# Substitutions in an antibody Fv against a RelE/ParE family toxin

The surface covered by this antibody had two parts: a pair of helices bearing leucines, isoleucines and lysines, and a neighbouring stretch of strands, including the N-terminal one, that mixed charged and nonpolar side chains. It belonged to a type II toxin-antitoxin system RelE/ParE family toxin from Cloacibacterium.

Target sequence: MKIQLSSIAKNDILLYARKYKSDDSSLGQKFLEEIKLKAIQISENPEQSEIIYENIRIIALDSFPINLHYTFEKETETIFITAVFKKNIAPK

Starting Fv: VH: QVQLVQSGAEVKKPGASVKVSCKGSGYTFIYYFIHWVRQAPGQRLEWIGEIRPGNGKTKYNQKFKGRVTLTVDISASTAYMELSSLRSEDTAVYYCARTPVIELFGREEIWGQGTLVTVSS VL: DVVMTQSPLSLPVTPGEPASISCRSSQSLVESQGFTNLNWYLQKPGQSPQLLIYGGSKRKSGVPDRFSGSGSGTDFTLKISRVEAEDVGVYYCMQSYLTIYTFGQGTKVEIK

Here is the predicted structure of the unmutated complex.
Amino acid sequence: MKIQLSSIAKNDILLYARKYKSDDSSLGQKFLEEIKLKAIQISENPEQSEIIYENIRIIALDSFPINLHYTFEKETETIFITAVFKKNIAPK
Amino acid sequence: QVQLVQSGAEVKKPGASVKVSCKGSGYTFIYYFIHWVRQAPGQRLEWIGEIRPGNGKTKYNQKFKGRVTLTVDISASTAYMELSSLRSEDTAVYYCARTPVIELFGREEIWGQGTLVTVSS
Amino acid sequence: DVVMTQSPLSLPVTPGEPASISCRSSQSLVESQGFTNLNWYLQKPGQSPQLLIYGGSKRKSGVPDRFSGSGSGTDFTLKISRVEAEDVGVYYCMQSYLTIYTFGQGTKVEIK
Repeated sequence: MKIQLSSIAKNDILLYARKYKSDDSSLGQKFLEEIKLKAIQISENPEQSEIIYENIRIIALDSFPINLHYTFEKETETIFITAVFKKNIAPK
Repeated sequence: QVQLVQSGAEVKKPGASVKVSCKGSGYTFIYYFIHWVRQAPGQRLEWIGEIRPGNGKTKYNQKFKGRVTLTVDISASTAYMELSSLRSEDTAVYYCARTPVIELFGREEIWGQGTLVTVSS
Repeated sequence: DVVMTQSPLSLPVTPGEPASISCRSSQSLVESQGFTNLNWYLQKPGQSPQLLIYGGSKRKSGVPDRFSGSGSGTDFTLKISRVEAEDVGVYYCMQSYLTIYTFGQGTKVEIK
């Protein structure tokens, strides 16, 4: 099972990691770790999340107000993380 | 430093089994697939299979299905390849390699040093 | 099922001169999002393989810029702009399109 990122998603993940690091030096790394753990979770059961729009599925991080948007191509066993969006939740 | 360190050379007789270990260090084991590749003397590289440490899911080259078993011990950060019913044609250097589950910082691929398995009567 | 064919299988070179290695796959290695599932490896004498190029043209960190990969679909090329003595070894292309990995025959590069 392969996981690929769009250029946009990759850049947004790295940008969020820098922003969180500036708030607290440990939050940047914690954010990148949760991204990796969520990618692992998606790859273990890519169809667990239902399709929301076209071929897009959504999964939320546990400790951050961030959603990952992804597609799953079963024939090539490939997951594409296409977008990273902040949840529409009031900040703390 | 990030490394994959494999077990030492083995000499086996036809019909026996061999189990090669591959210990990862310097990184988080469950974030990477482990692949096994072999190379018989003077031959091309040949992919044996992959294992996902987080759930133990495997994919095998059909050439080896039925004779090869890939396993992991997450607590020891170690992957294992067991090849049974050995034949002289199985004489090769066996490599493990890690590839990232997610390519966030490019292709973080690293290979073990190789393990020579010799099958002779 | 994907067959990978390299040419040449043997490539004697003079240091300072360019070298080019061809790899052809029996089917397209480009998936739906435009990613190319083609890697290039160098196996130096007595060493494990090391990744040079992934995604058809992307250089792994630390690989000198004299190495470049190009091509699309089924035809791929690895170029070394100026061969150095340390570049000797066997070069392999590899495909990973359906998560089943297949290597080419290898191209042995050696100093003449």

Nothing was measured here, and all structures and outcomes came from computational prediction. Antibody residues are marked VH or VL and numbered sequentially along each chain, while unmarked residues belong to the toxin. Each round was built on and compared with the best design so far, called the template.

## Round 1: VL E31D

VL E31, in CDR-L1, formed a salt bridge with K2 and both touched and hydrogen-bonded to T78. As far as predicted binding went, shortening it to aspartate was neutral, and the template stayed. VL D31 gave up those partners and lay against F80, while VL L98 lost contact with T76. The salt bridge was apparently dispensable.

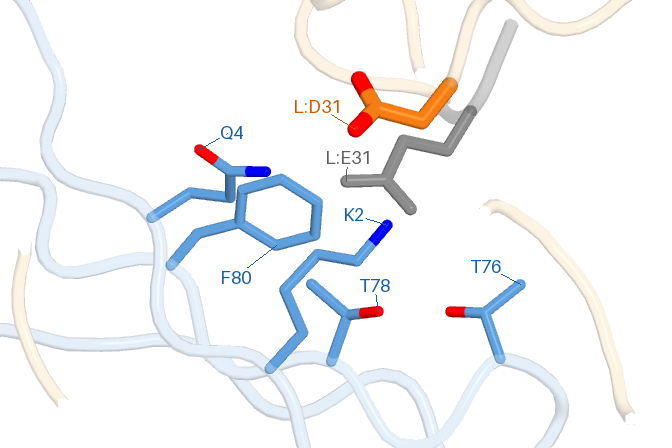
VL E31D with toxin K2, T76, T78 and F80; in the close-ups the old side chain is gray, the new one orange and the toxin's residues blue. In every panel, a dashed line is a polar contact in that particular model; the text follows the consensus of the predictions, so the two can differ.

## Round 2: VH L104V

VH L104, in CDR-H3, rested on helical I13 and hydrogen-bonded to K10 through its backbone. After VH L104V, the predicted affinity was lower, so leucine stayed. The valine could not be placed reliably, but a shorter, beta-branched side chain may have fallen short of the helix or strained the loop.

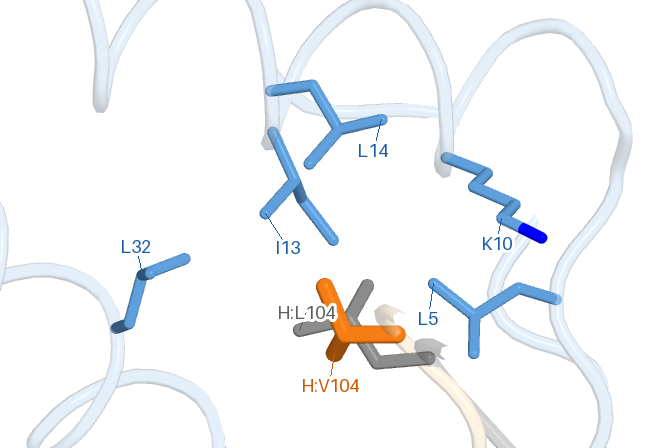
VH L104V with toxin L5, K10, I13, L14 and L32.

## Round 3: VL F35I

The ring of VL F35, in CDR-L1, lay across the strand residues Q4 and F80. For isoleucine the computed call was no difference, and the substitution was not kept. It reached the same partners, suggesting that nonpolar bulk served here without an aromatic ring.

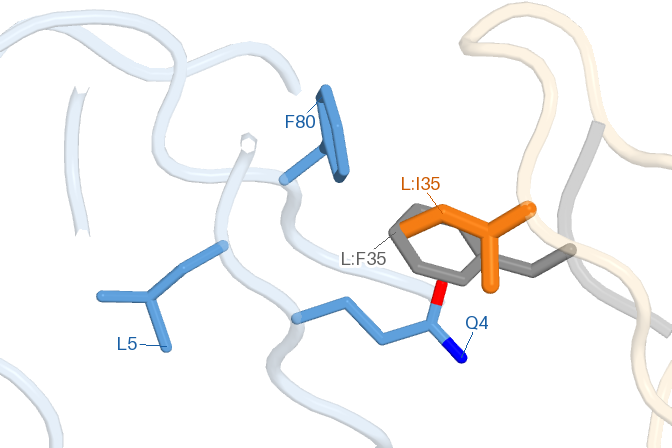
VL F35I with toxin Q4, L5 and F80.

## Round 4: VH V101K/VL Q33V

VH V101, in CDR-H3, sat against I3 and I40, and VL Q33, in CDR-L1, touched F80. Here VH V101K/VL Q33V lowered predicted binding sharply, and both were dropped. Neither new side chain had a trustworthy position. Putting a charge between two isoleucines seemed the likelier problem, but neither substitution was tried alone.

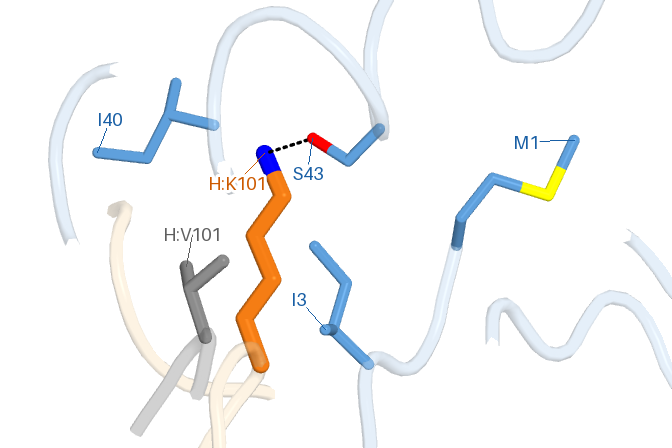
VH V101K with toxin M1, I3, I40 and S43.

## Round 5: VL Y97F

VL Y97, in CDR-L3, leaned on T76 and made a backbone hydrogen bond to K2. The VL Y97F variant showed about the same predicted binding, leaving the template as it was. The phenylalanine only grazed K2, so the tyrosine's hydroxyl and its contacts probably contributed little.

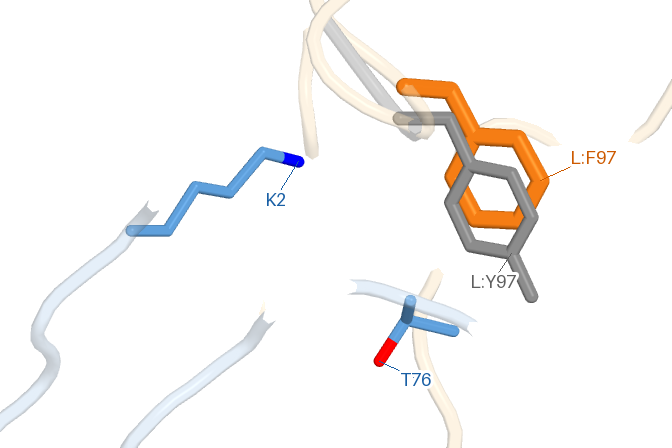
VL Y97F with toxin K2 and T76.

## Round 6: VH Y31K

VH Y31, in CDR-H1, covered E33, K36, L37 and I40 along one helix and hydrogen-bonded to E33. With lysine in its place, the Fv was expected to bind worse, and tyrosine was retained. The modelled geometry was too uncertain to read. A flexible, charged chain presumably replaced the broad ring poorly, even with E33 available as a partner.

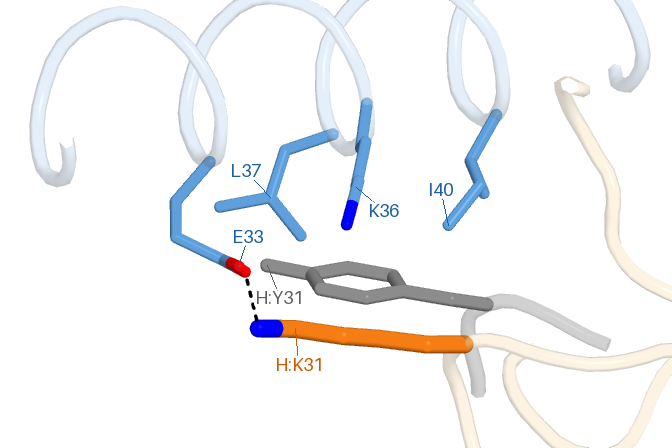
VH Y31K with toxin E33, K36, L37 and I40.

## Round 7: VH I102L

VH I102, in CDR-H3, sat where strand met helix, touching I3 and L5 on one side and K36 and A39 on the other. In terms of predicted binding, VH I102L was beneficial, and it entered the template. The leucine contacted L5, I35 and A39. Since the two residues are isomers, the gain probably came from shape, with the branch moved outward to where it could reach I35.

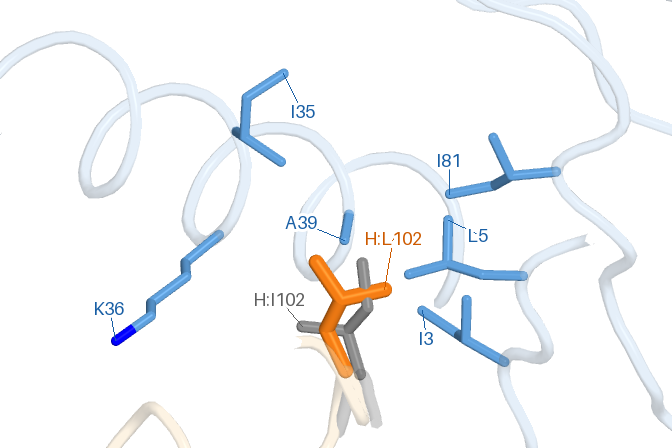
VH I102L with toxin I3, L5, I35, K36 and A39.

## Round 8: VL S96D

VL S96, in CDR-L3, held K2 through a backbone hydrogen bond. After VL S96D, the computed affinity was higher, and the aspartate was carried forward. It made only marginal contact with K2 in this model, so the contacts did not explain the gain. Attraction between the new carboxylate and the lysine was a plausible cause.

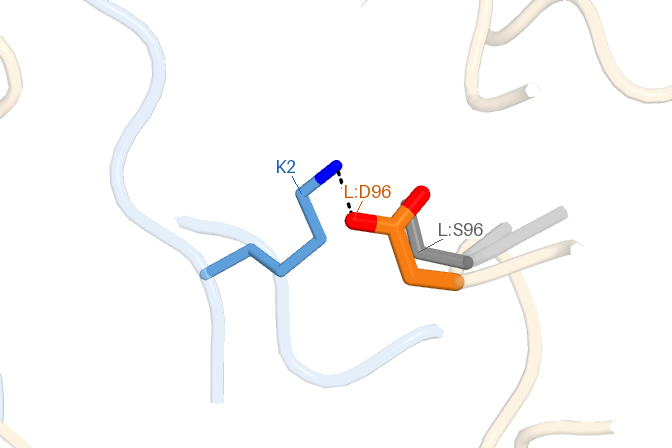
VL S96D with toxin K2.

## Round 9: VH R52H

In the current template, VH R52 of CDR-H2 lay against M1 and hydrogen-bonded to the backbone of S43. The prediction for histidine was essentially no difference, so arginine stayed. VH H52 touched I40 and hydrogen-bonded to S43, and VH K57 gained a bond to the E44 backbone. One set of contacts seemed to have been traded for another of similar worth.

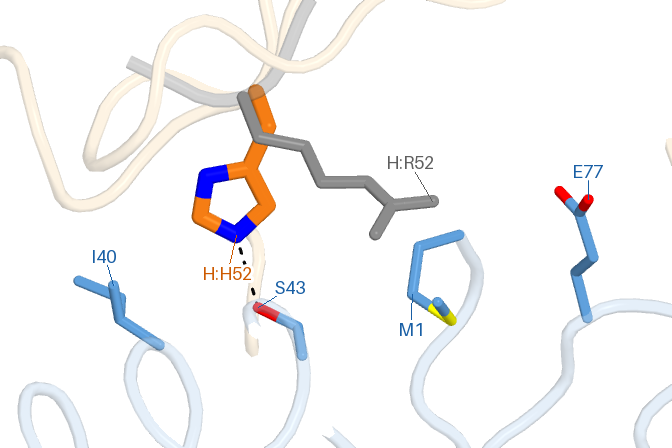
VH R52H with toxin M1, I40, S43 and E77.

## Round 10: VL N37L

VL N37, in CDR-L1, hydrogen-bonded to K2. Here leucine lowered predicted binding and was set aside. It merely brushed K2, Q4 and T78. CDR-H3 gained contacts with I3 and L5, but these apparently could not make up for replacing a polar partner of the lysine with hydrocarbon.

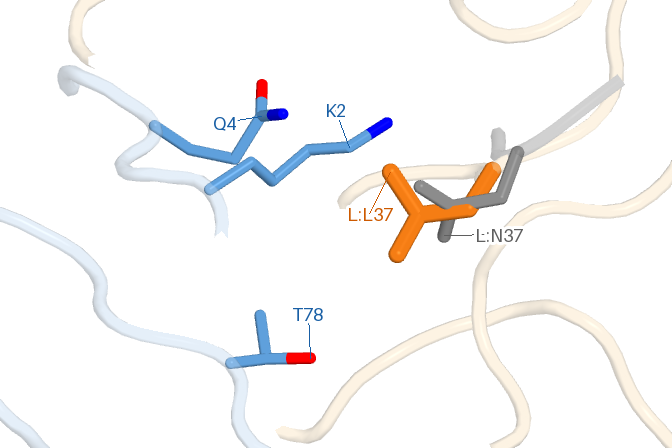
VL N37L with toxin K2, Q4 and T78.

## Round 11: VH Y31F/VL E31D

By now VH Y31 lay on K36, L37 and I40 with no hydrogen bond to E33, and VL E31 touched F80. The VH Y31F/VL E31D variant showed improved predicted binding and became the template. VH F31 kept the helical contacts and added E33, while VL D31 stayed on F80. Shedding an unpaired hydroxyl may have helped the ring settle. The neutral result for VL E31D in round 1 also pointed toward the phenylalanine, but that came from an earlier template, so the credit remained uncertain.

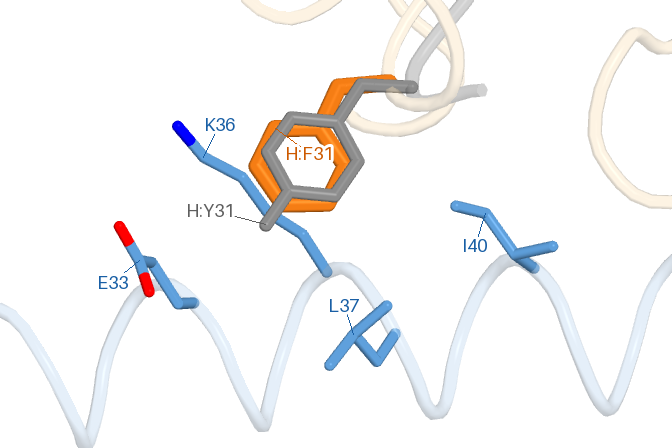
VH Y31F with toxin E33, K36, L37 and I40.

## Round 12: VH G54H

VH G54, in CDR-H2, scarcely reached E44 at the end of the helix. With histidine there, the Fv was expected to bind about as well, and glycine remained. The new ring rested on I40 and E44. That added contact may have been too peripheral to matter, or offset by the loss of glycine's backbone freedom.

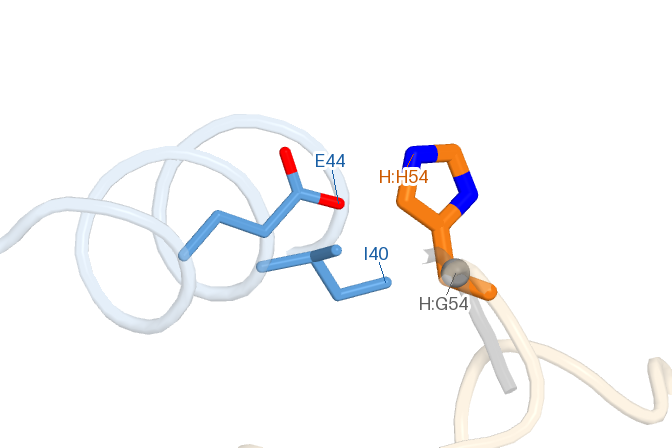
VH G54H with toxin I40 and E44.

## Round 13: VL D31S

VL D31 sat against F80. For modelled binding, VL D31S was neutral, and the template kept aspartate. Serine also touched F80. Elsewhere, VH R52 left M1 and exchanged its bond to the S43 backbone for one to the side chain, VL F35 gained L5, and VH V101 lost A39. A negative charge appeared unnecessary at VL position 31.

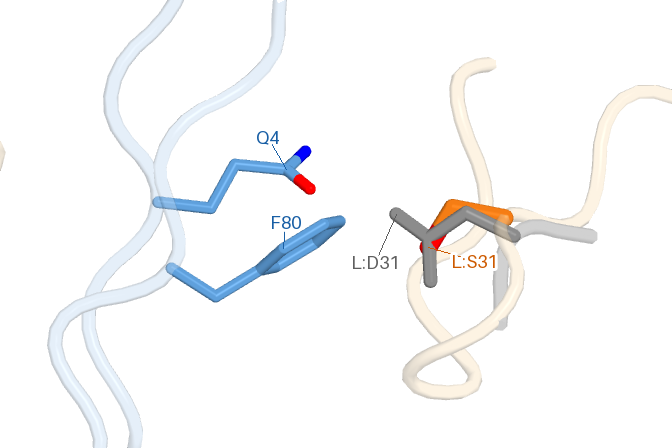
VL D31S with toxin Q4 and F80.

## Round 14: VH R52L

In the template, VH R52 still touched M1 and bonded to the S43 backbone. After VH R52L, the predicted affinity was higher, and the substitution was adopted. The leucine settled on I40, and nearby VH N55 gained contact with I40 and hydrogen bonds to its backbone and to S43. Meanwhile VH V101 lost A39 and I40, and VH L104 lost K36. Histidine had also reached I40 without benefit, so the gain may have reflected leucine's more hydrophobic surface, the new role of VH N55, or both.

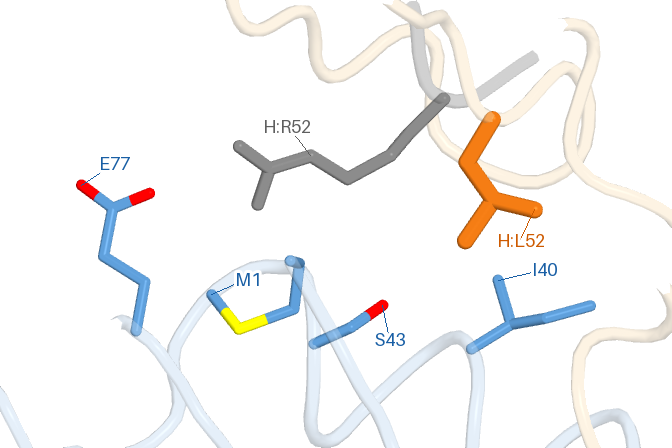
VH R52L with toxin M1, I40, S43 and E77.

## Round 15: VH N55D

VH N55, in CDR-H2, lay against I40 and E44, hydrogen-bonding to the I40 backbone and to S43. For aspartate the computed call was worse, so asparagine stayed. VH D55 kept the packing and the bond to S43, but its backbone partner switched from I40 to E44. Unlike an amide, a carboxylate cannot donate a hydrogen bond to a carbonyl, and its charge may also have been unwelcome beside E44.

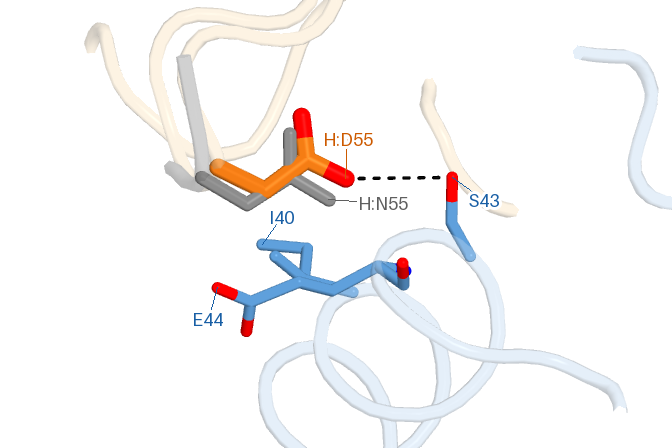
VH N55D with toxin I40, S43 and E44.

## The final design and what the toxin favored

The best design was the template from round 14, carrying VH Y31F/R52L/I102L and VL E31D/S96D. It was predicted to bind far better than the starting Fv, and its interface was modelled with confidence.

Final Fv: VH: QVQLVQSGAEVKKPGASVKVSCKGSGYTFIFYFIHWVRQAPGQRLEWIGEILPGNGKTKYNQKFKGRVTLTVDISASTAYMELSSLRSEDTAVYYCARTPVLELFGREEIWGQGTLVTVSS VL: DVVMTQSPLSLPVTPGEPASISCRSSQSLVDSQGFTNLNWYLQKPGQSPQLLIYGGSKRKSGVPDRFSGSGSGTDFTLKISRVEAEDVGVYYCMQDYLTIYTFGQGTKVEIK

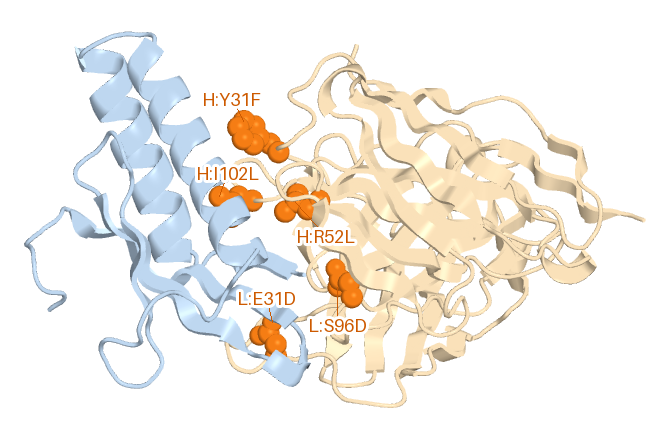
The final complex, with the toxin pale blue, the Fv pale orange and the side chains that differ from the start as orange spheres.

Over the helices, the predictions favored hydrophobic side chains of well-matched shape. VH F31 spread across E33, K36, L37 and I40, VH L52 met I40, VH L102 fitted between strand and helix, and VH L104 reached L5 and I13. At the helix end, they preferred a neutral amide, VH N55, bonded to S43 and the I40 backbone.

On the strands, they favored polar partners for K2. In the final model VL N37 hydrogen-bonded to it and VL D96 formed a salt bridge with it, although the like charge of VH R107 remained close by and was never varied. VL positions 31, 35 and 97 and VH position 54 tolerated the substitutions tried.

The predictions argued against shortening VH L104 to valine, putting lysine at VH position 31, making VL N37 nonpolar or making VH N55 acidic. Lysine at VH position 101 also looked best avoided, though it was seen only together with VL Q33V.